Mutations in a minibinder against a DUF982 domain-containing protein

The target was a DUF982 domain-containing protein from the Sinorhizobium/Ensifer group.

Target sequence: MAEDRWEREERHGRDIEKAGGKQPAPWNESVVICLPDAHHHLLVGSASQAAAVLQNNWTGSKSDPAYQAALTACLEAVNGDLPGYMARLAFEKVARDAGVLR

Starting binder sequence: MAITQRFIFEGEEYTIVVDDNGKITVTDKEGPSEVDSYTKDDLSNYYYTNDKIKMRFYFDKDGNLWVEIEELEEEQ

Co-folded model of the target and the binder:
Amino acid sequence: MAEDRWEREERHGRDIEKAGGKQPAPWNESVVICLPDAHHHLLVGSASQAAAVLQNNWTGSKSDPAYQAALTACLEAVNGDLPGYMARLAFEKVARDAGVLR
Amino acid sequence: MAITQRFIFEGEEYTIVVDDNGKITVTDKEGPSEVDSYTKDDLSNYYYTNDKIKMRFYFDKDGNLWVEIEELEEEQ
């Protein structure tokens, strides 16, 4: 075993489930986070990417109202039912509360 | 179909642009740099580096660009 998470994600990107299959709700300014076990920072530039992080990589409490609000907002923005900046604000808040916002 | 991402890291502003052909350009305060792929051990890698950070770029199976940022540890 020679590879860790960084190299696995390089060879085979994580499956990201997206409503509609498009790149929805990009943000004018991306959010930088550093997840607790990561050796790197991650750039999150859209509601689609934020939803993937929340669903697949989140180590904080998923019962936290801020987490639920952020996931809901990101999924709504992906569907076109919410402006992207509102999803960004919600994601930024939960990242700040979890201590991973850079 | 061009992708543009802007962010601030360690007080510095960065802009990443991916054009319709998949070419990646990173702009820092010293200007734009085109990101070339590197193949090591038959793996394709897309990297940008300056004296402070290294960025790694990869595309997932849906074509989304992911950017990982590593701070360079430099002894003073």
């Amino acid at each position: 075993m020679a590879e860790d998470r960084w190299e696995r994600e390089e060879r085979h990107g994580r499956d990201i489930e997206k409503a509609g299959g498009k790149q929805p709700a990009p943000w004018n300014e991306s959010v930088v986070i550093c997840l607790p076990d990561a050796h790197h920072h991650l750039l999150v530039g859209s509601a689609s990417q934020a939803a993937a992080v929340l669903q697949n990589n989140w180590t904080g409490s998923k019962s936290d109202p801020a987490y639920q609000a952020a996931l809901t907002a990101c999924l709504e923005a992906v569907n076109g039912d919410l402006p992207g900046y509102m999803a960004r604000l919600a994601f930024e808040k939960v990242a700040r509360d979890a201590g991973v916002l850079r | 179909m061009a992708i543009t991402q802007r962010f601030i890291f360690e007080g510095e502003e960065y802009t990443i642009v991916v054009d319709d052909n998949g070419k990646i350009t990173v702009t820092d305060k010293e200007g734009p740099s085109e990101v070339d792929s590197y193949t090591k051990d038959d793996l394709s890698n897309y990297y940008y580096t300056n004296d402070k950070i290294k960025m790694r770029f990869y595309f997932d199976k849906d074509g989304n660009l992911w950017v990982e940022i590593e701070e360079l540890e430099e002894e003073q």

All structures and outcomes here are computed predictions of the interface and its quality, and none was tested by experiment.

The first design combined E10Y and L43K and scored level with the starting binder, which remained the baseline. Neither the binder's Glu10, in a loop, nor its Leu43, in strand 6, had made a lasting contact with the target. The pose shifted and the new tyrosine grazed target His41, while the lysine found no partner. So light a touch apparently added little.

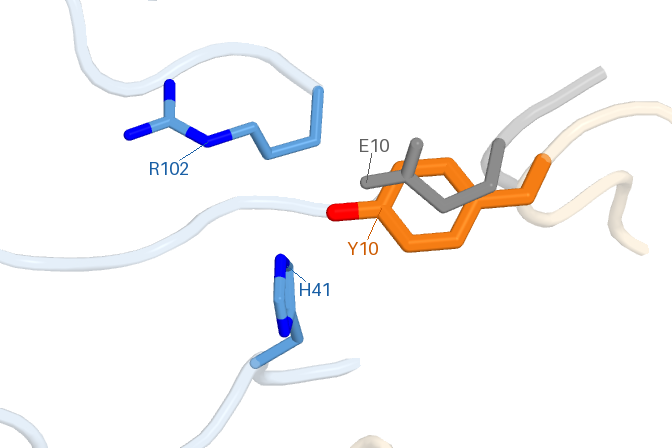
E10Y is shown with target His41 and Arg102, with the old side chain in gray, the new one in orange and target residues in blue. Each close-up shows one of several predicted models, with close polar atoms joined by dashes; the discussion ignores those that don't recur across predictions.

L43N also left the score essentially unchanged and was not kept. The binder's position 43 had no persistent contact with the target as either leucine or asparagine, which probably explains why a polar amide could stand in for a hydrophobic side chain.

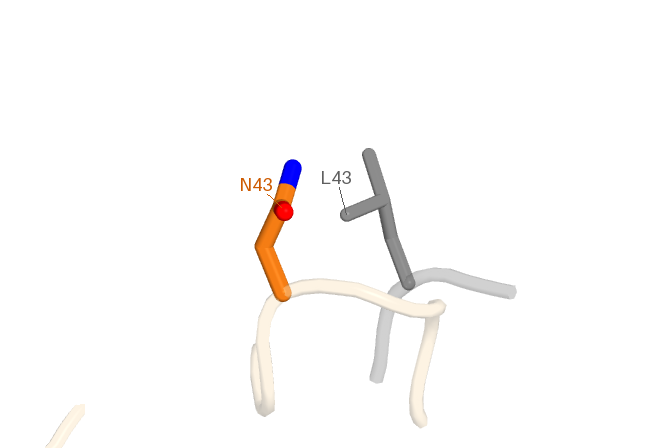
L43N is shown with the old binder laid onto the new pose and no target residue close enough to draw.

A design carrying R56P, in binder strand 7, scored on a par with the baseline and did not replace it. Proline removes a backbone hydrogen-bond donor and often disturbs a strand, and the pose did move. However, neither the arginine nor the proline engaged the target consistently.

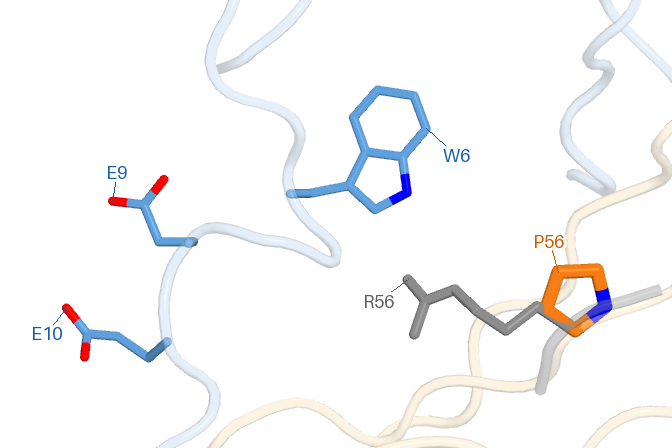
R56P is shown with target Trp6, Glu9 and Glu10.

Together, F7R and E68N scored far below the baseline and were discarded. The binder's Phe7, in strand 1, had rested against target Val32 and Leu43, and its Glu68, in strand 8, against target His40. The mutant could not be placed reliably on the target, so its contacts are unknown. Putting a charged arginine against hydrophobic side chains is a plausible cause, but this design did not separate the two mutations.

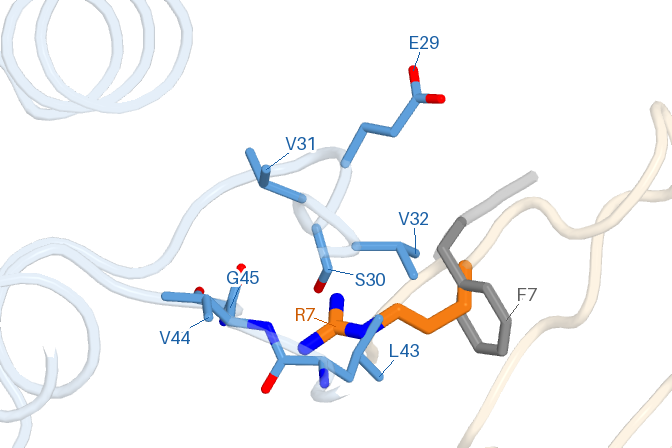
F7R is shown on the earlier design's pose, with target residues including Ser30, Val32 and Leu43.

With V67Y, the score fell far below the baseline. The binder's Val67, in strand 8, had formed a main-chain hydrogen bond with the backbone of target Leu43 and also packed against that residue. No dependable binding pose emerged with tyrosine. Backbone pairing holds two strands close together, and the large ring may not have fitted in the space that valine occupied.

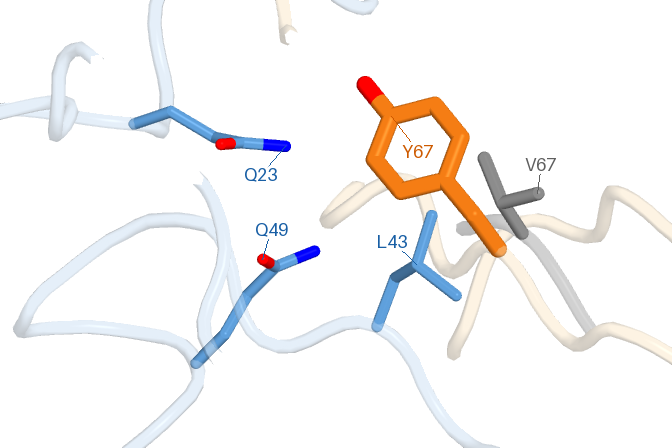
V67Y is shown with target Gln23, Leu43 and Gln49.

V67L likewise scored far below the baseline. Leucine preserved the hydrophobic character of the valine that had paired with target Leu43, yet the binder's placement became uncertain. Hydrophobicity alone therefore seemed insufficient. Valine is smaller and branches at its beta carbon, a shape that favors strands, and either property could have mattered.

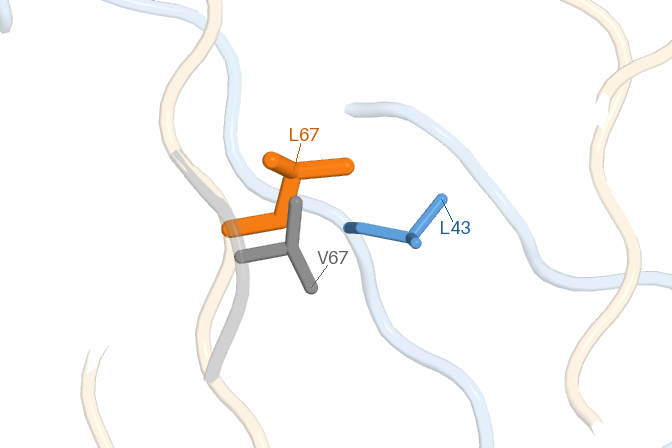
V67L is shown on the earlier design's pose, with target Leu43.

The next design paired E10L with V67M and scored far below the baseline. The binder's Glu10 had no regular target partner to lose, whereas Val67 had supplied both backbone pairing and packing at target Leu43. The prediction gave no trustworthy pose from which to read new contacts. Position 67 was the likelier cause, although this pair alone could not establish that, and the starting binder remained the baseline.

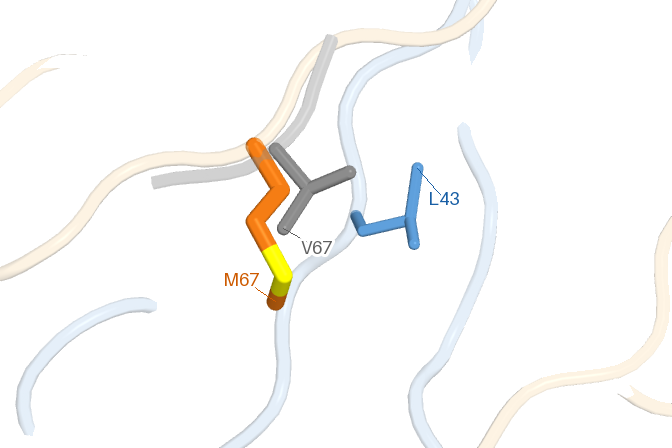
V67M is shown with target Leu43.

N45S, in binder strand 6, made no appreciable difference to the score and was not retained. The pose changed, but neither asparagine nor the smaller serine held a contact with the target, consistent with a position outside the binding surface.

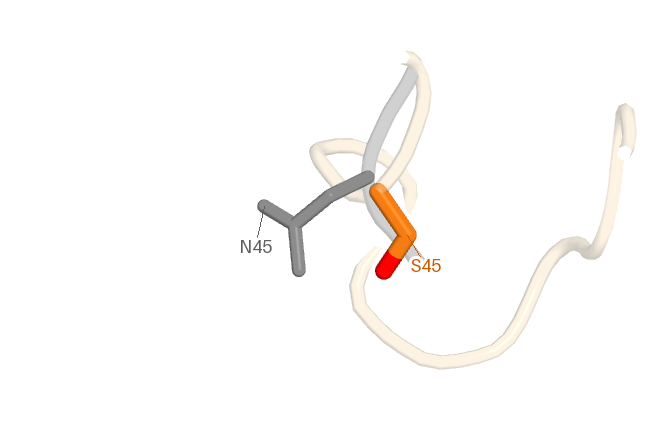
N45S is shown with the old binder superimposed on the new pose and no target residue within drawing range.

On its own, F7N scored below the baseline and was dropped. Where the binder's phenylalanine had covered target Val32 and Leu43, asparagine lay against Ser30 and Leu43 and formed a hydrogen bond to Ser30. In the altered pose, binder Gln5 also hydrogen-bonded to target Ser30, and binder Ile69 reached target Leu43. These additions evidently did not make up for the loss of the ring and its contact with Val32, suggesting that this patch of the target prefers a broad nonpolar surface.

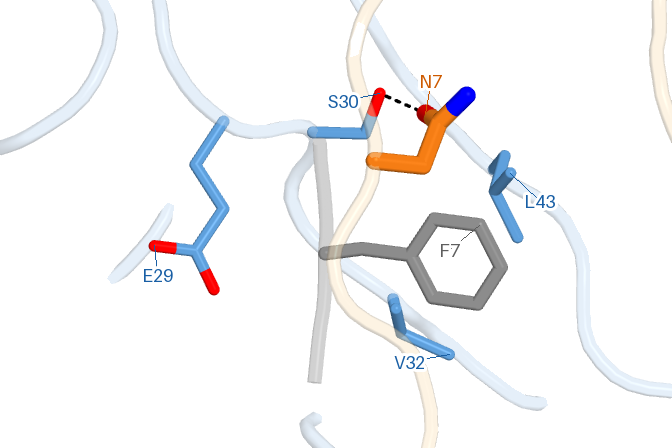
F7N is shown with target Glu29, Ser30, Val32 and Leu43.

The D60G design scored about the same as the baseline, which stayed in place. Position 60, in binder strand 7, had no stable target contact with or without its acidic side chain. The binder repositioned so that its Gln5 hydrogen-bonded to target Ser30 and its Asn64 met target Gln49, but these indirect gains brought no clear benefit.

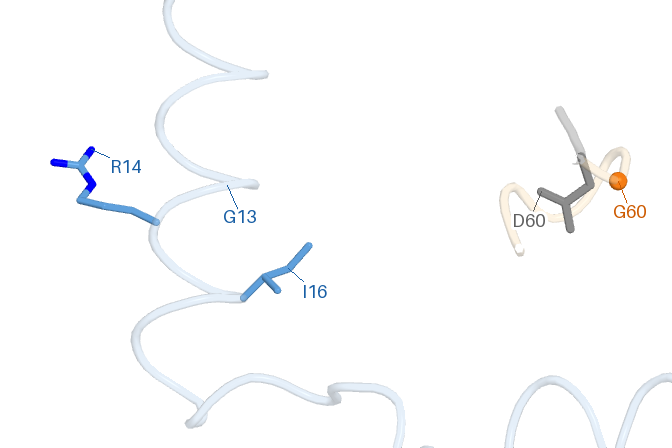
D60G is shown with target Gly13, Arg14 and Ile16.

R56Q scored level with the baseline and was set aside. The pose moved, and glutamine, like the binder's original arginine, formed no lasting interaction with the target. Taken with the proline result, this suggested that the interface did not depend on a positive charge at position 56.

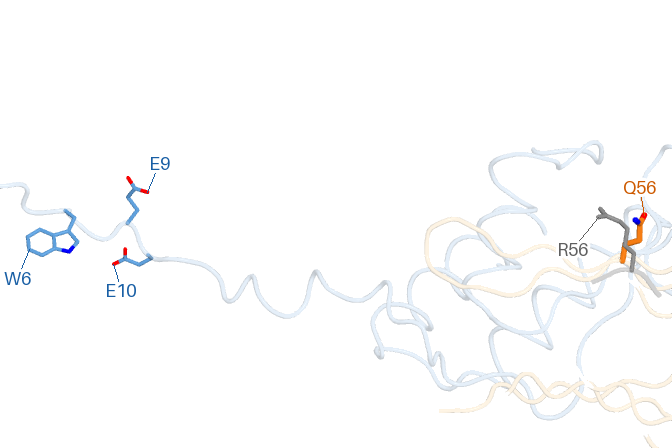
R56Q is shown with target Trp6, Glu9 and Glu10.

Combining F7Y with Y47W gave a score close to the baseline, and neither mutation was carried forward. The binder's Tyr7 preserved the packing against target Val32 and Leu43 and added a hydrogen bond to His41, while position 47, in strand 6, remained without a consistent partner. As the pose adjusted, binder Asn64 came against target Gln49 and binder Ile69 against target Leu43. In exchange, binder Arg6 lost its backbone hydrogen bond with target Ser30, and binder Phe9 left target Val32 and His41. Gains and losses may have cancelled, and the tolerance of tyrosine fitted a preference for an aromatic ring at position 7.

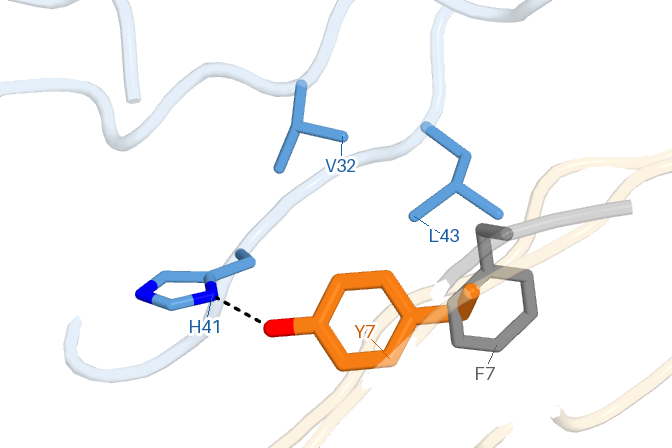
F7Y is shown with target Val32, His41 and Leu43, with the old binder laid onto the new pose.

Y58I and D60L, both in binder strand 7, together scored on a par with the baseline and were not adopted. Aliphatic side chains replaced an aromatic and an acidic one, and the pose shifted. Neither position engaged the target steadily before or after, so the new side chains presumably had nothing there to pack against.

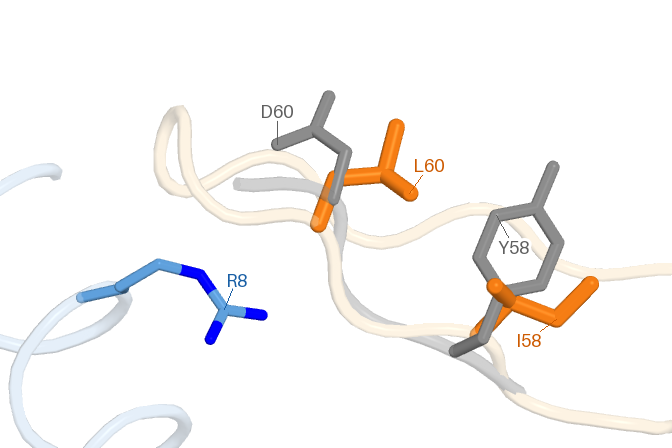
Y58I and D60L are shown with target Arg8, with the old binder superimposed on the new pose.

A design with E10V and W66L scored below the baseline and was rejected. The binder's Trp66, in strand 8, had spanned target Leu42 and the helical residues Gln49, Ala52 and Val53, of which leucine reached only Gln49. The pose moved, and the hydrogen bond from the backbone of binder Leu65 to target Gln49 disappeared. Binder position 10 had no sustained contact in either form. Loss of the wide indole ring was thus the more likely explanation, although W66L was not tested alone.

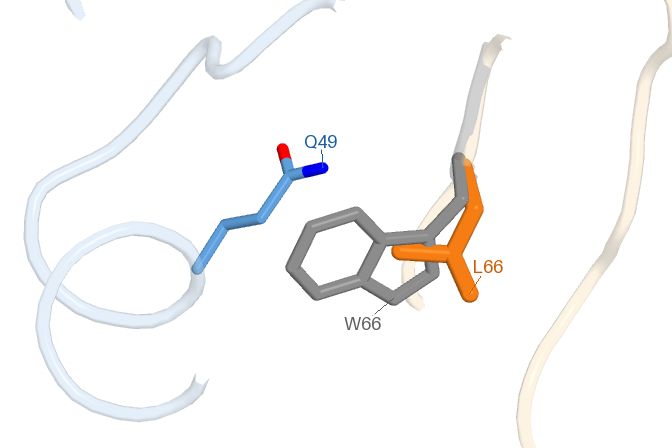
W66L is shown with target Gln49, with the old binder laid onto the new pose.

Introduced by itself, V67M scored far below the baseline. In place of the valine's close pairing with target Leu43, the prediction offered no reliable arrangement of the two chains. Methionine was therefore enough to produce a drop like the one seen when it accompanied E10L. All three replacements tried at binder position 67 were larger than valine and lacked its beta branch, so crowding and poorer strand preference both remained possible causes. Val67 was retained.

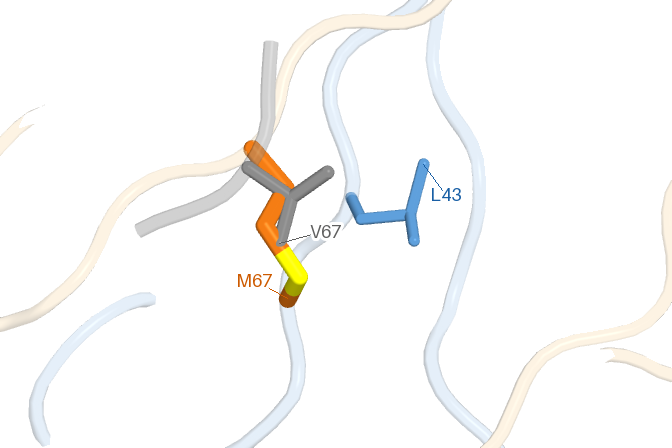
V67M is shown beside target Leu43.

F9L, in binder strand 1, left the score about where it was and was not kept. Phenylalanine had lain against target Val32 and His41, whereas leucine held only His41. With the change of pose, binder Glu71 gained a hydrogen bond to target His41 and a salt bridge with target Arg102. These may have offset the reduced packing, or the contact between position 9 and target Val32 may have been dispensable.

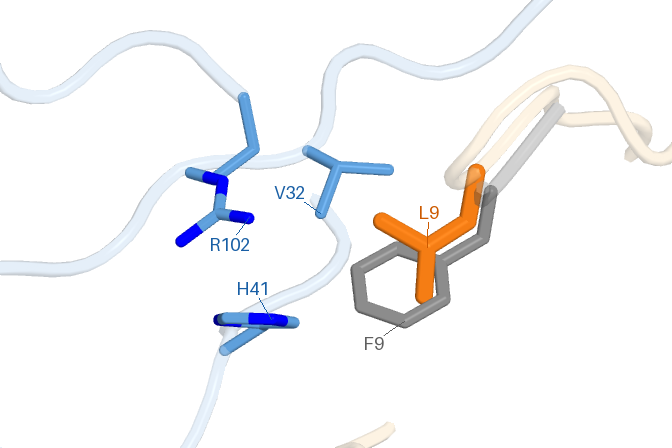
F9L is shown with target Val32, His41 and Arg102.

Together, Q5R and E13R scored far above the baseline, and this design became the new baseline. The binder's Gln5, in strand 1, had only brushed target Ser30, Leu43, Gly45 and Gln49. In the shifted pose, Arg5 packed against Leu43 and Gly45, a role that arginine's long side chain can fill despite its charged tip. In binder strand 2, Glu13 had lacked a regular partner, whereas Arg13 formed a salt bridge with Glu29 in a target loop. Reversing the charge near this acidic residue plausibly helped, as did the firmer packing, but the contribution of each mutation was not isolated.

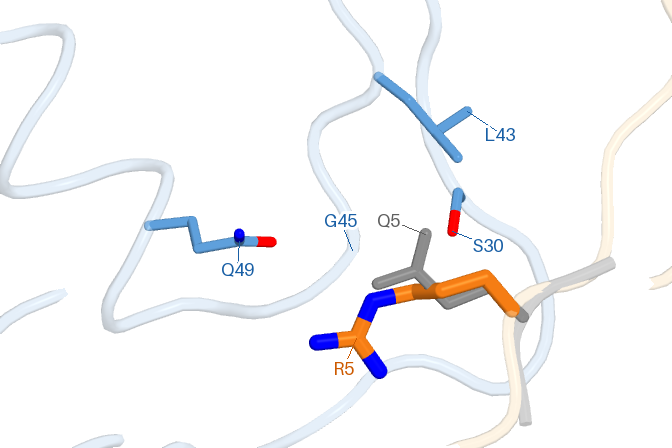
Q5R is shown with target Ser30, Leu43, Gly45 and Gln49, with the old binder superimposed on the new pose.

Added to that design, N64D scored above the baseline and was carried forward with both arginines. The binder's Asn64, in strand 8, had made only glancing contact with target Ser48 and Gln49, while aspartate settled against Gln49 in the target helix. The two side chains are nearly the same size, so the added negative charge may have mattered, although no salt bridge appeared. The contacts did not fully explain the gain, since Asn64 had also packed against Gln49 in earlier designs that brought no improvement.

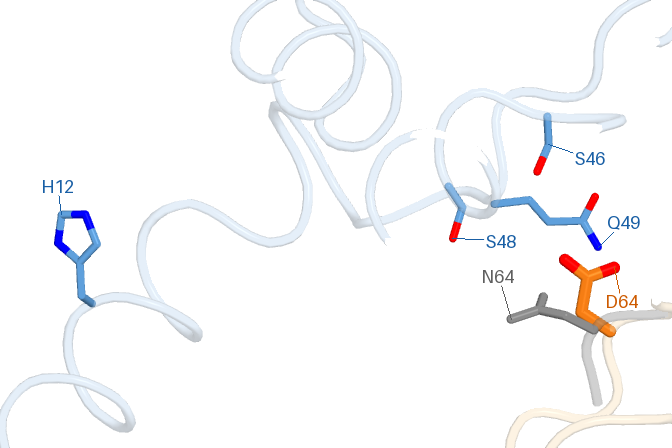
N64D is shown with target His12, Ser46, Ser48 and Gln49.

K61E scored level with the updated baseline and was not retained. It reversed a charge in a binder loop, but neither lysine nor glutamate maintained a contact with the target. Unlike position 13, this site appeared to have no target partner to respond to its charge.

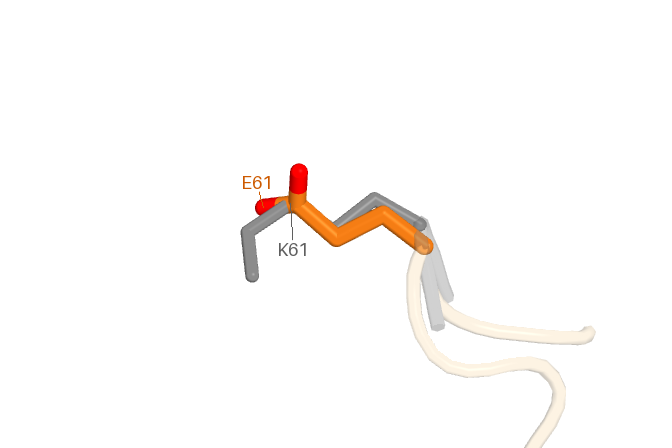
K61E is shown with no target residue near enough to draw.

The best design overall carried Q5R, E13R and N64D. It scored far above the starting binder, and its interface was predicted with confidence.

Final binder sequence: MAITRRFIFEGERYTIVVDDNGKITVTDKEGPSEVDSYTKDDLSNYYYTNDKIKMRFYFDKDGDLWVEIEELEEEQ

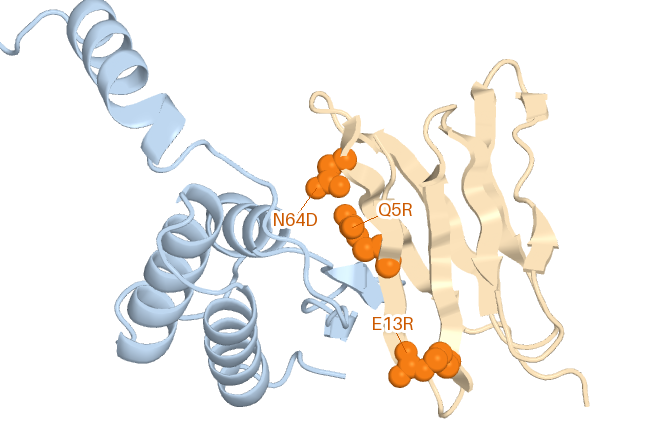
The final complex is shown with the target in pale blue, the binder in pale orange and the side chains that differ from the start as orange spheres.

Overall, the predictions favored a binder that paired its backbone with the target's, through Val67 and Ile69 with target Leu43 and His41, respectively, and through Arg6 with target Ser30. Along binder strand 8, they favored compact valine at position 67 and probably a large aromatic residue at 66, covering target Leu42, Gln49, Ala52 and Val53. Aspartate was preferred to asparagine at 64, where it joined the backbone of binder Leu65 in contacting target Gln49, while binder Glu68 lay against target His40. In strand 1, an aromatic ring at position 7 suited target Val32 and Leu43, and position 9 accepted either phenylalanine or leucine against target His41. Arginines at binder positions 5 and 13 were favored as a pair, one lying on target Leu43 and Gly45 and the other complementing target Glu29.

The predictions argued against bulkier side chains without a beta branch at binder position 67 and against a small polar residue at 7. On the weaker evidence of paired mutations, they also disfavored arginine at 7 and a smaller side chain at 66. Mutations at binder positions 43, 45, 47, 56, 58, 60 and 61, none of which held the target consistently, offered little change in predicted binding.